Ranking variants of a minibinder against a Rieske 2Fe-2S protein

The target is a bacterial Rieske 2Fe-2S domain-containing protein.

Target sequence: MPEEYIEVCPTEEIPDGERAVFGILNRWVAIFNVGGQYYAIEDMCTHDGNILTEDRDGNPIPLQDETVIQCPRHGACFDITTGKFLSGPAGTVDVPFFGVRVQDNMIEVTLKPLNK

Starting minibinder sequence: MKEKVFEALKKFGKVLAQEENALYLRLRKGKLKGELDIFYFKVDGKPMFILPAWWLDPKGIGRRVFSIEFSAEESDKLIEQTEEVVKAFKALQ

Every structure and every effect of a swap described here comes from computational prediction, not measurement.

1. One would expect the Ser67His mutant to bind more tightly than the starting design. Ser67, on binder strand 5, hydrogen-bonds to target Glu54 and pairs backbone to backbone with target Gly58. Histidine keeps both bonds and also rests against target Ile51 and Gly58, so the gain probably comes from the surface its ring covers. This mutant becomes the running best.

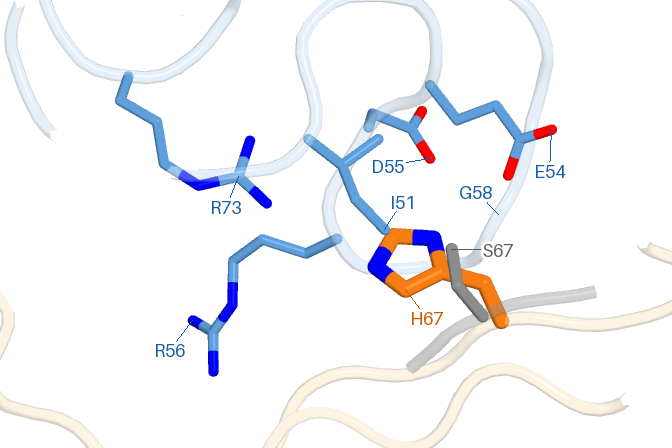
Ser67His near target Ile51, Glu54 and Gly58, with the old side chain in gray, the new one in orange and target residues in blue. Dashes in these pictures mark polar contacts in a single prediction; the text counts only contacts that most of the models share.

2. The His67Arg mutant is predicted to bind more avidly than the running best. Arginine stays against target Ile51 but trades the bonds to Glu54 and Gly58 for hydrogen bonds to the backbone of target Asp55 and Arg56, a loop that plausibly suits its long, donor-rich side chain. Elsewhere, binder Tyr24 and Asp37 reach target Asn26 and Trp28, while binder Lys59 and Arg63 shed some contacts. The swap is carried forward.

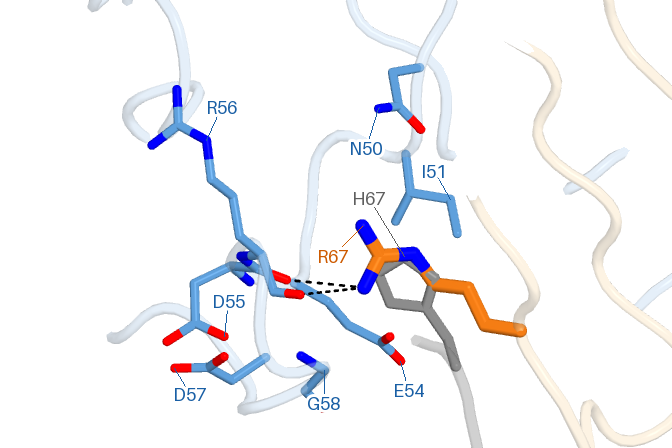
His67Arg with target Ile51, Glu54, Asp55 and Arg56.

3. For Pro52Lys/Glu69Leu, the predicted binding outlook is strongly negative. Binder Pro52, on strand 4, lies against target Trp28, and binder Glu69, on strand 5, hydrogen-bonds to target Asn50. The mutant cannot be placed reliably on the target. Putting a charge into a nonpolar contact or removing a polar partner could each be responsible, and neither swap is kept.

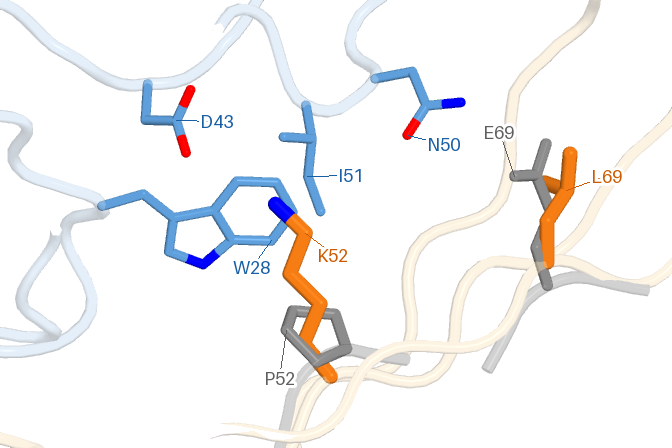
Pro52Lys/Glu69Leu laid onto the earlier design's pose, with target Trp28 and Asn50.

4. The swap is Ile50Leu, and the modelled hold on the target is much looser. Either side chain touches target Ile51 from strand 4. In the mutant, binder Tyr24 and Asp37 lose target Asn26 and Trp28, and binder Arg67 sits near the like charge of target Arg73. Moving the side chain's branch point may shift how this binder seats. Ile50 stays.

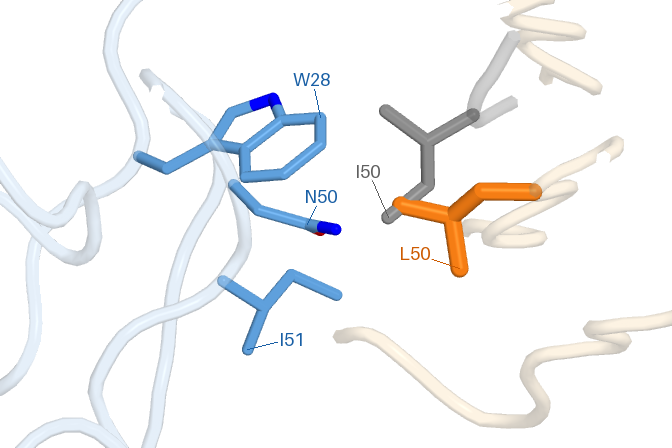
Ile50Leu with target Trp28, Asn50 and Ile51.

5. Incorporating Gly62Tyr/Arg64Ser is predicted to reduce affinity sharply. On binder strand 5, Gly62 pairs with the backbone of target Gly23, while Arg64 forms salt bridges with target Asp43 and Glu54 and leans on Ile51. No trustworthy complex emerges for the mutant. Tyrosine may crowd the paired strands, and serine cannot offset the acidic pair, but the two effects are not separated. Both swaps are dropped.

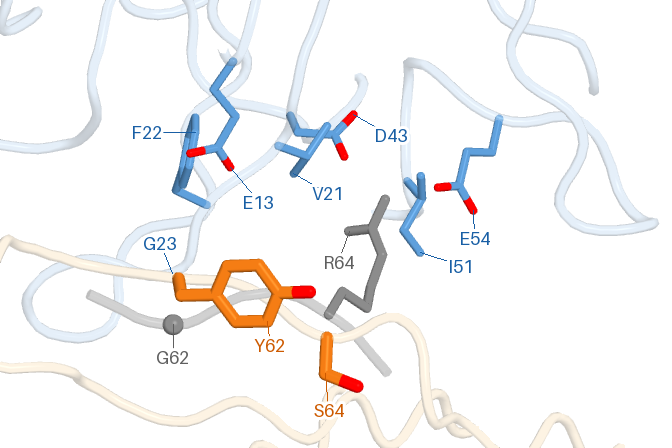
Gly62Tyr/Arg64Ser laid onto the earlier design's pose, with target Gly23, Asp43 and Glu54.

6. One would expect Pro52Leu/Arg67Ser/Ser71Asp to bind more tightly than the running best. Binder Leu52 keeps a nonpolar contact with target Trp28. Ser67 gives up the arginine's contacts and restores the bonds to target Glu54 and Gly58. Further along strand 5, Asp71 forms a salt bridge with target Arg56, where serine had no steady partner. Binder Arg64 and Glu69 also regain backbone pairing with target Val21 and Arg56, although the contacts of binder Tyr24 and Asp37 disappear. No single swap can take the credit, and all three are carried forward.

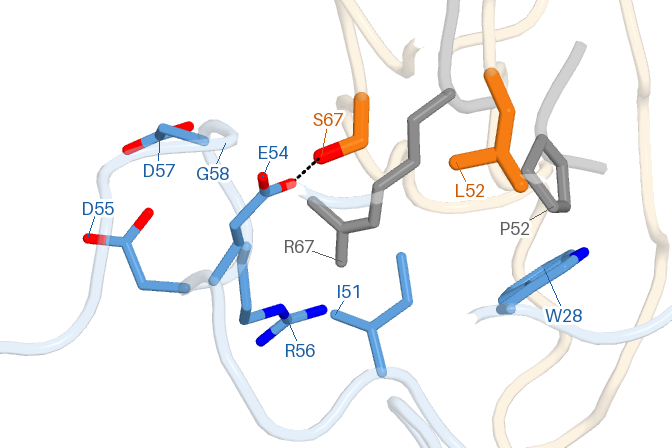
Pro52Leu and Arg67Ser with target Trp28, Glu54 and Gly58.

7. The Lys59Arg/Arg63Lys mutant is predicted to bind about as well as the running best. In a binder loop, Arg59 loses the lysine's salt bridge to target Glu7 but hydrogen-bonds to the backbone of Val8 as well as Glu7. On strand 5, Lys63 keeps the salt bridge to target Glu13 and the contact with Phe22, but lacks the arginine's bond to Val8. One position may be covering for the other. The running best is unchanged.

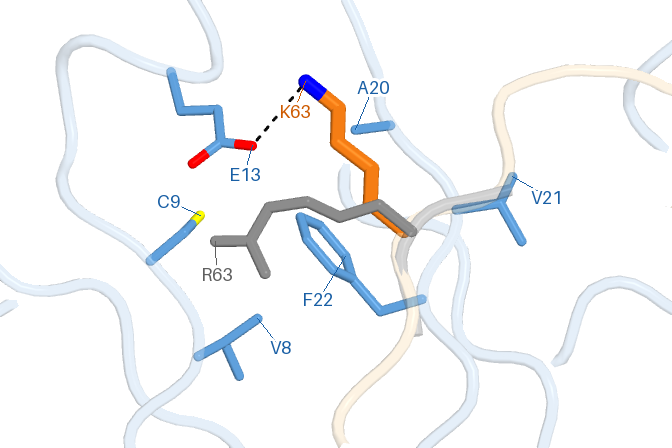
Arg63Lys with target Val8, Glu13 and Phe22.

8. For Phe39Val/Arg63Trp, the computed binding outlook is very poor. Binder Phe39, on strand 3, meets target Trp28, which valine does not steadily reach here. Trp63 lies against target Cys9, Glu13 and Phe22 but supplies neither the Glu13 salt bridge nor the Val8 hydrogen bond. Binder Lys59 also releases target Glu7, and binder Trp54 leaves target Val21. Lost packing and lost charge pairing may both contribute, and the mutant is set aside.

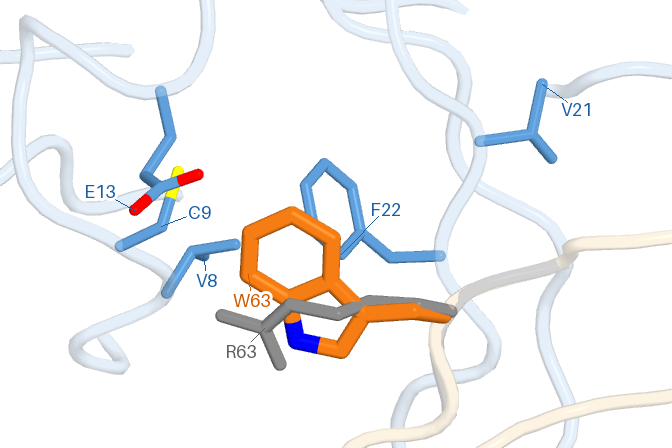
Arg63Trp with target Cys9, Glu13 and Phe22.

9. With Arg63Lys alone, the predicted hold is much looser. Lysine still pairs with target Glu13 and touches Phe22, but the bond to the target's Val8 backbone goes, as does the one from binder Lys59 to the Glu7 backbone. Charge alone seems insufficient, perhaps because arginine's branched tip can serve several acceptors at once. The comparison also suggests that Lys59Arg compensates in mutant 7. Arg63 is retained.

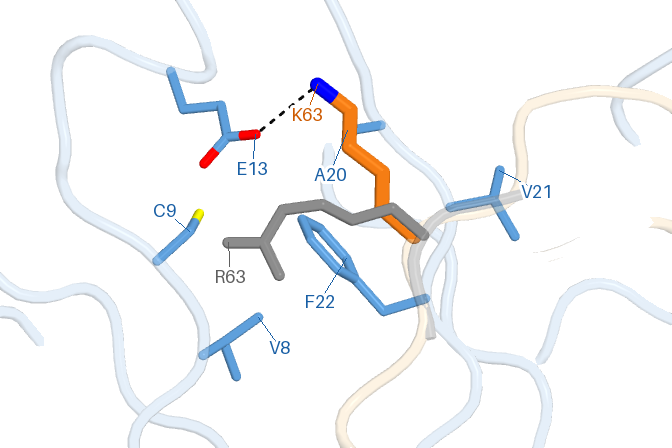
Arg63Lys beside target Val8, Glu13, Ala20 and Phe22.

10. Incorporating Val43Tyr/Ile50Leu is expected to leave affinity about the same. Binder Val43, on strand 3, only grazes target Arg73, whereas tyrosine lies against Arg73 and His74 and hydrogen-bonds to the Arg73 backbone. Binder Leu50 still meets target Ile51. The tyrosine may offset a cost from leucine, although mutant 4 shows that cost in a different background. Neither swap is adopted.

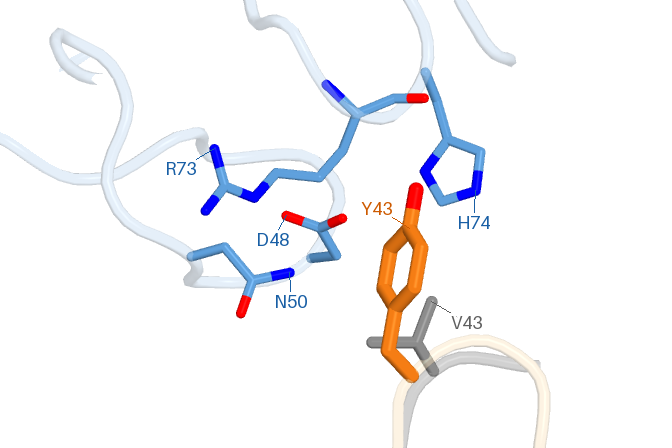
Val43Tyr with target Arg73 and His74.

11. One would expect Phe39Val to bind more weakly than the running best. Valine does touch target Trp28 this time, but probably covers less of its ring than phenylalanine does. Binder Ser67 loses its backbone bond to target Gly58, while binder Ile61 picks up target Val8. The drop is smaller than in mutant 8, suggesting that Arg63Trp adds its own penalty there. Phe39 stays.

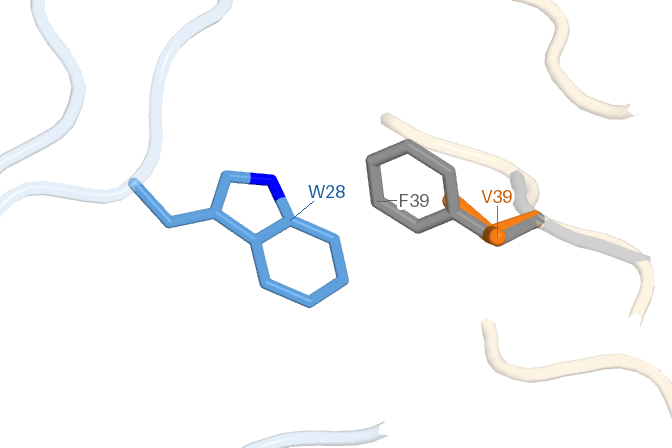
Phe39Val with target Trp28, the old binder laid onto the new pose.

12. The Gly60Ser/Arg64Lys/Ser67His mutant is predicted to bind far less avidly than the running best. All three swaps lie on strand 5. Position 60 only brushes target Gly23 with either residue. Lys64 keeps the salt bridges to target Asp43 and Glu54 but loses Ile51. His67 contacts target Ile51 and Gly58, yet no longer pairs with the Gly58 backbone. These modest changes do not readily explain so large a drop, especially as histidine helps in mutant 1. None is kept.

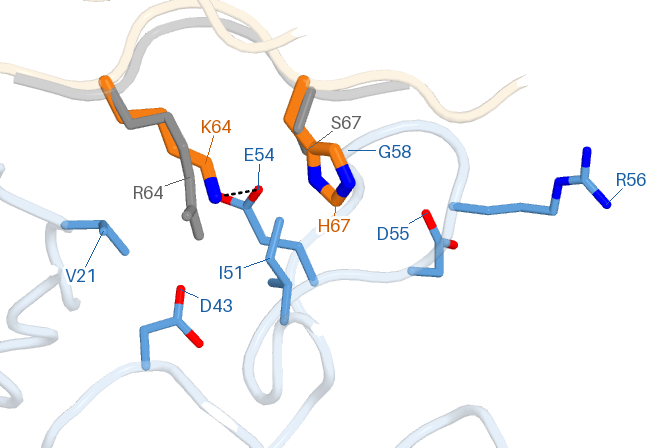
Arg64Lys and Ser67His with target Asp43, Ile51, Glu54 and Gly58.

13. For Trp54Ile/Gly62His/Arg64Lys, the predicted outlook is strongly unfavorable. Binder Trp54, on strand 4, spans target Val21, Phe22, Gly23 and Trp28, while binder Gly62 and Arg64 pair with the backbone of target Gly23 and Val21. The mutant's placement is too uncertain to read contacts from. A smaller hydrophobe, added bulk at the glycine and a shorter cation could each disturb this patch. The running best stands.

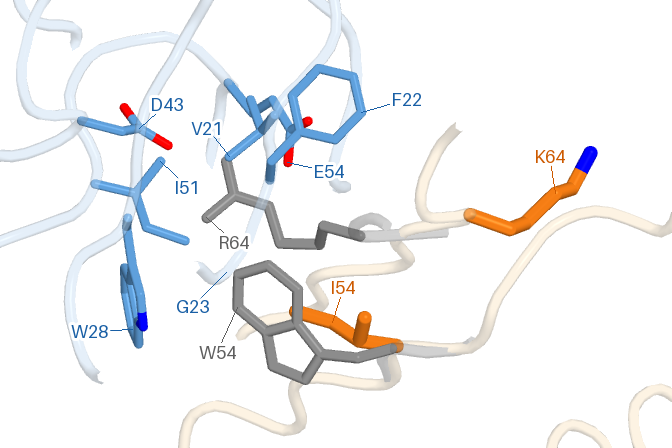
Trp54Ile and Arg64Lys laid onto the earlier design's pose, with target Val21, Trp28, Asp43 and Glu54.

14. The swaps are Ile61Leu/Arg63Phe, and the computed hold is far looser. Both original strand 5 residues press against target Phe22, and Arg63 also bonds to target Glu13 and Val8. The mutant has no dependable bound arrangement. Phenylalanine cannot make those polar bonds, which fits the earlier results at position 63, but leucine may share the blame. Both are discarded.

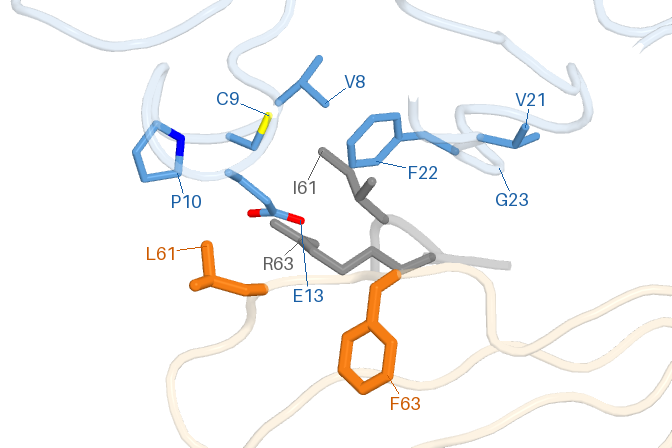
Ile61Leu/Arg63Phe laid onto the earlier design's pose, with target Val8, Glu13 and Phe22.

15. Incorporating Trp54Val is predicted to reduce affinity. Valine keeps target Trp28 but no longer reaches Val21, Phe22 or Gly23. Binder Phe39 and Ile61 also lose their contacts with target Trp28 and Phe22, while binder Arg64 now meets Trp28. The broad indole appears both to cover the target strand and to support neighboring contacts. Trp54 is retained.

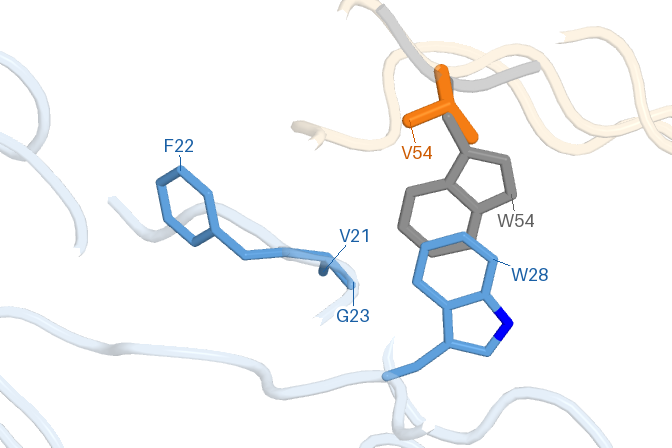
Trp54Val with target Val21, Phe22, Gly23 and Trp28.

16. One would expect Val43Phe/Asp57Asn to bind more tightly than the running best. Where valine hardly reaches the target, Phe43 settles against target Arg56, Arg73 and His74, side chains that generally stack well with an aromatic ring. Binder position 57, on strand 4, only skims target Val8 before and after. Binder Arg63 gains a contact with target Ala20 and a bond to the Glu13 backbone, while binder Lys59 loses its bond to the target's Glu7 backbone. The ring is the more visible explanation, but removing a negative charge may also matter. Both swaps are carried forward.

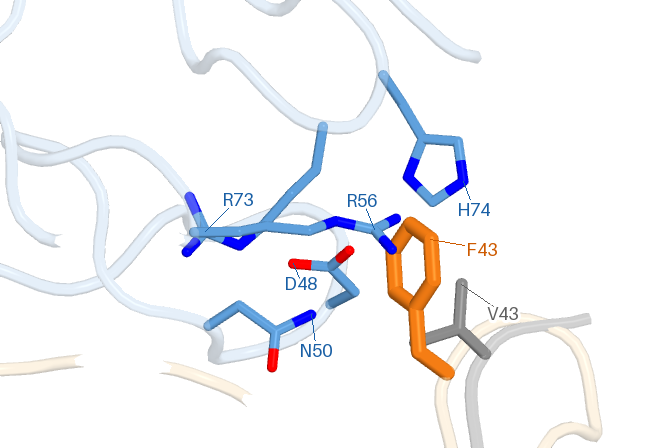
Val43Phe with target Arg56, Arg73 and His74.

17. The Arg63Val/Glu69Lys mutant is predicted to bind less avidly than the running best. Val63 keeps target Phe22 but loses Glu13 and Ala20. Lys69 retains backbone pairing with target Arg56 and hydrogen-bonds to Asn50, but forfeits the glutamate's salt bridges to Arg56 and Arg73. Binder Asp44 now pairs with target Arg73, though it and binder Phe43 both leave target His74. The lost charge pairs are a likely cause, and neither swap is kept.

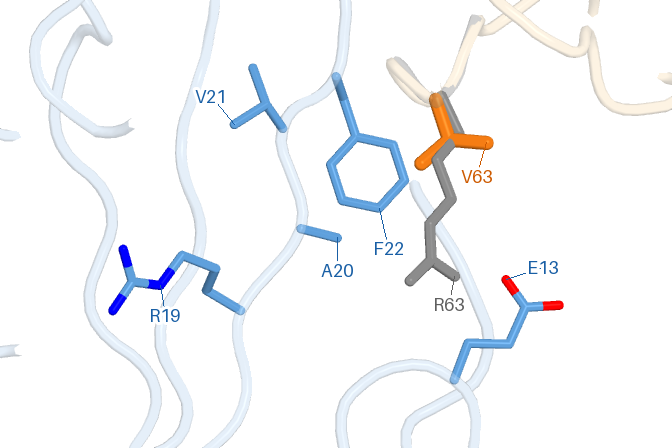
Arg63Val with target Glu13, Ala20 and Phe22.

The best design overall is mutant 16, which differs from the start by Val43Phe/Pro52Leu/Asp57Asn/Ser71Asp. It is predicted to bind far better than the start, with a confidently modelled interface.

Final sequence: MKEKVFEALKKFGKVLAQEENALYLRLRKGKLKGELDIFYFKFDGKPMFILLAWWLNPKGIGRRVFSIEFDAEESDKLIEQTEEVVKAFKALQ

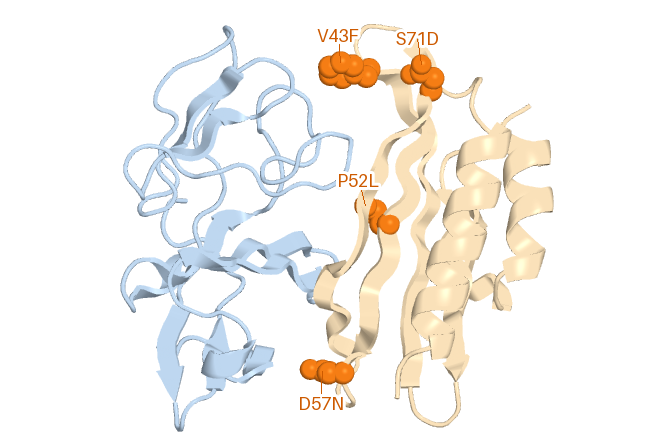
The whole final complex, with the target in pale blue, the binder in pale orange and the side chains that differ from the start as orange spheres.

Against this target, the predictions favor a binder strand that pairs with the target backbone, using Gly62, Arg64, Ser67 and Glu69 to meet target Gly23, Val21, Gly58 and Arg56. They also favor complementary charges along that strand: arginine at 63 for target Glu13, arginine at 64 for target Asp43 and Glu54, and glutamate at 69 for target Arg56 and Arg73. The case for Arg63 is the most direct, since positions 62, 64 and 69 change only alongside other swaps. Position 67 is more permissive, with serine, histidine and arginine each appearing in an improved mutant.

Around the strand, the predictions favor broad nonpolar side chains: binder Trp54 across target Val21 to Gly23 and Trp28, binder Phe39 and Leu52 against that same tryptophan, and binder Ile50 and Ile61 on target Ile51 and Phe22. An aromatic ring at binder position 43, facing target Arg73 and His74, also appears useful. They disfavor shrinking Phe39 or Trp54 and, less certainly, adding bulk at 62 or charge at 52. Even conservative swaps such as Ile50Leu and Arg63Lys are best avoided on their own, as each carries a large predicted cost.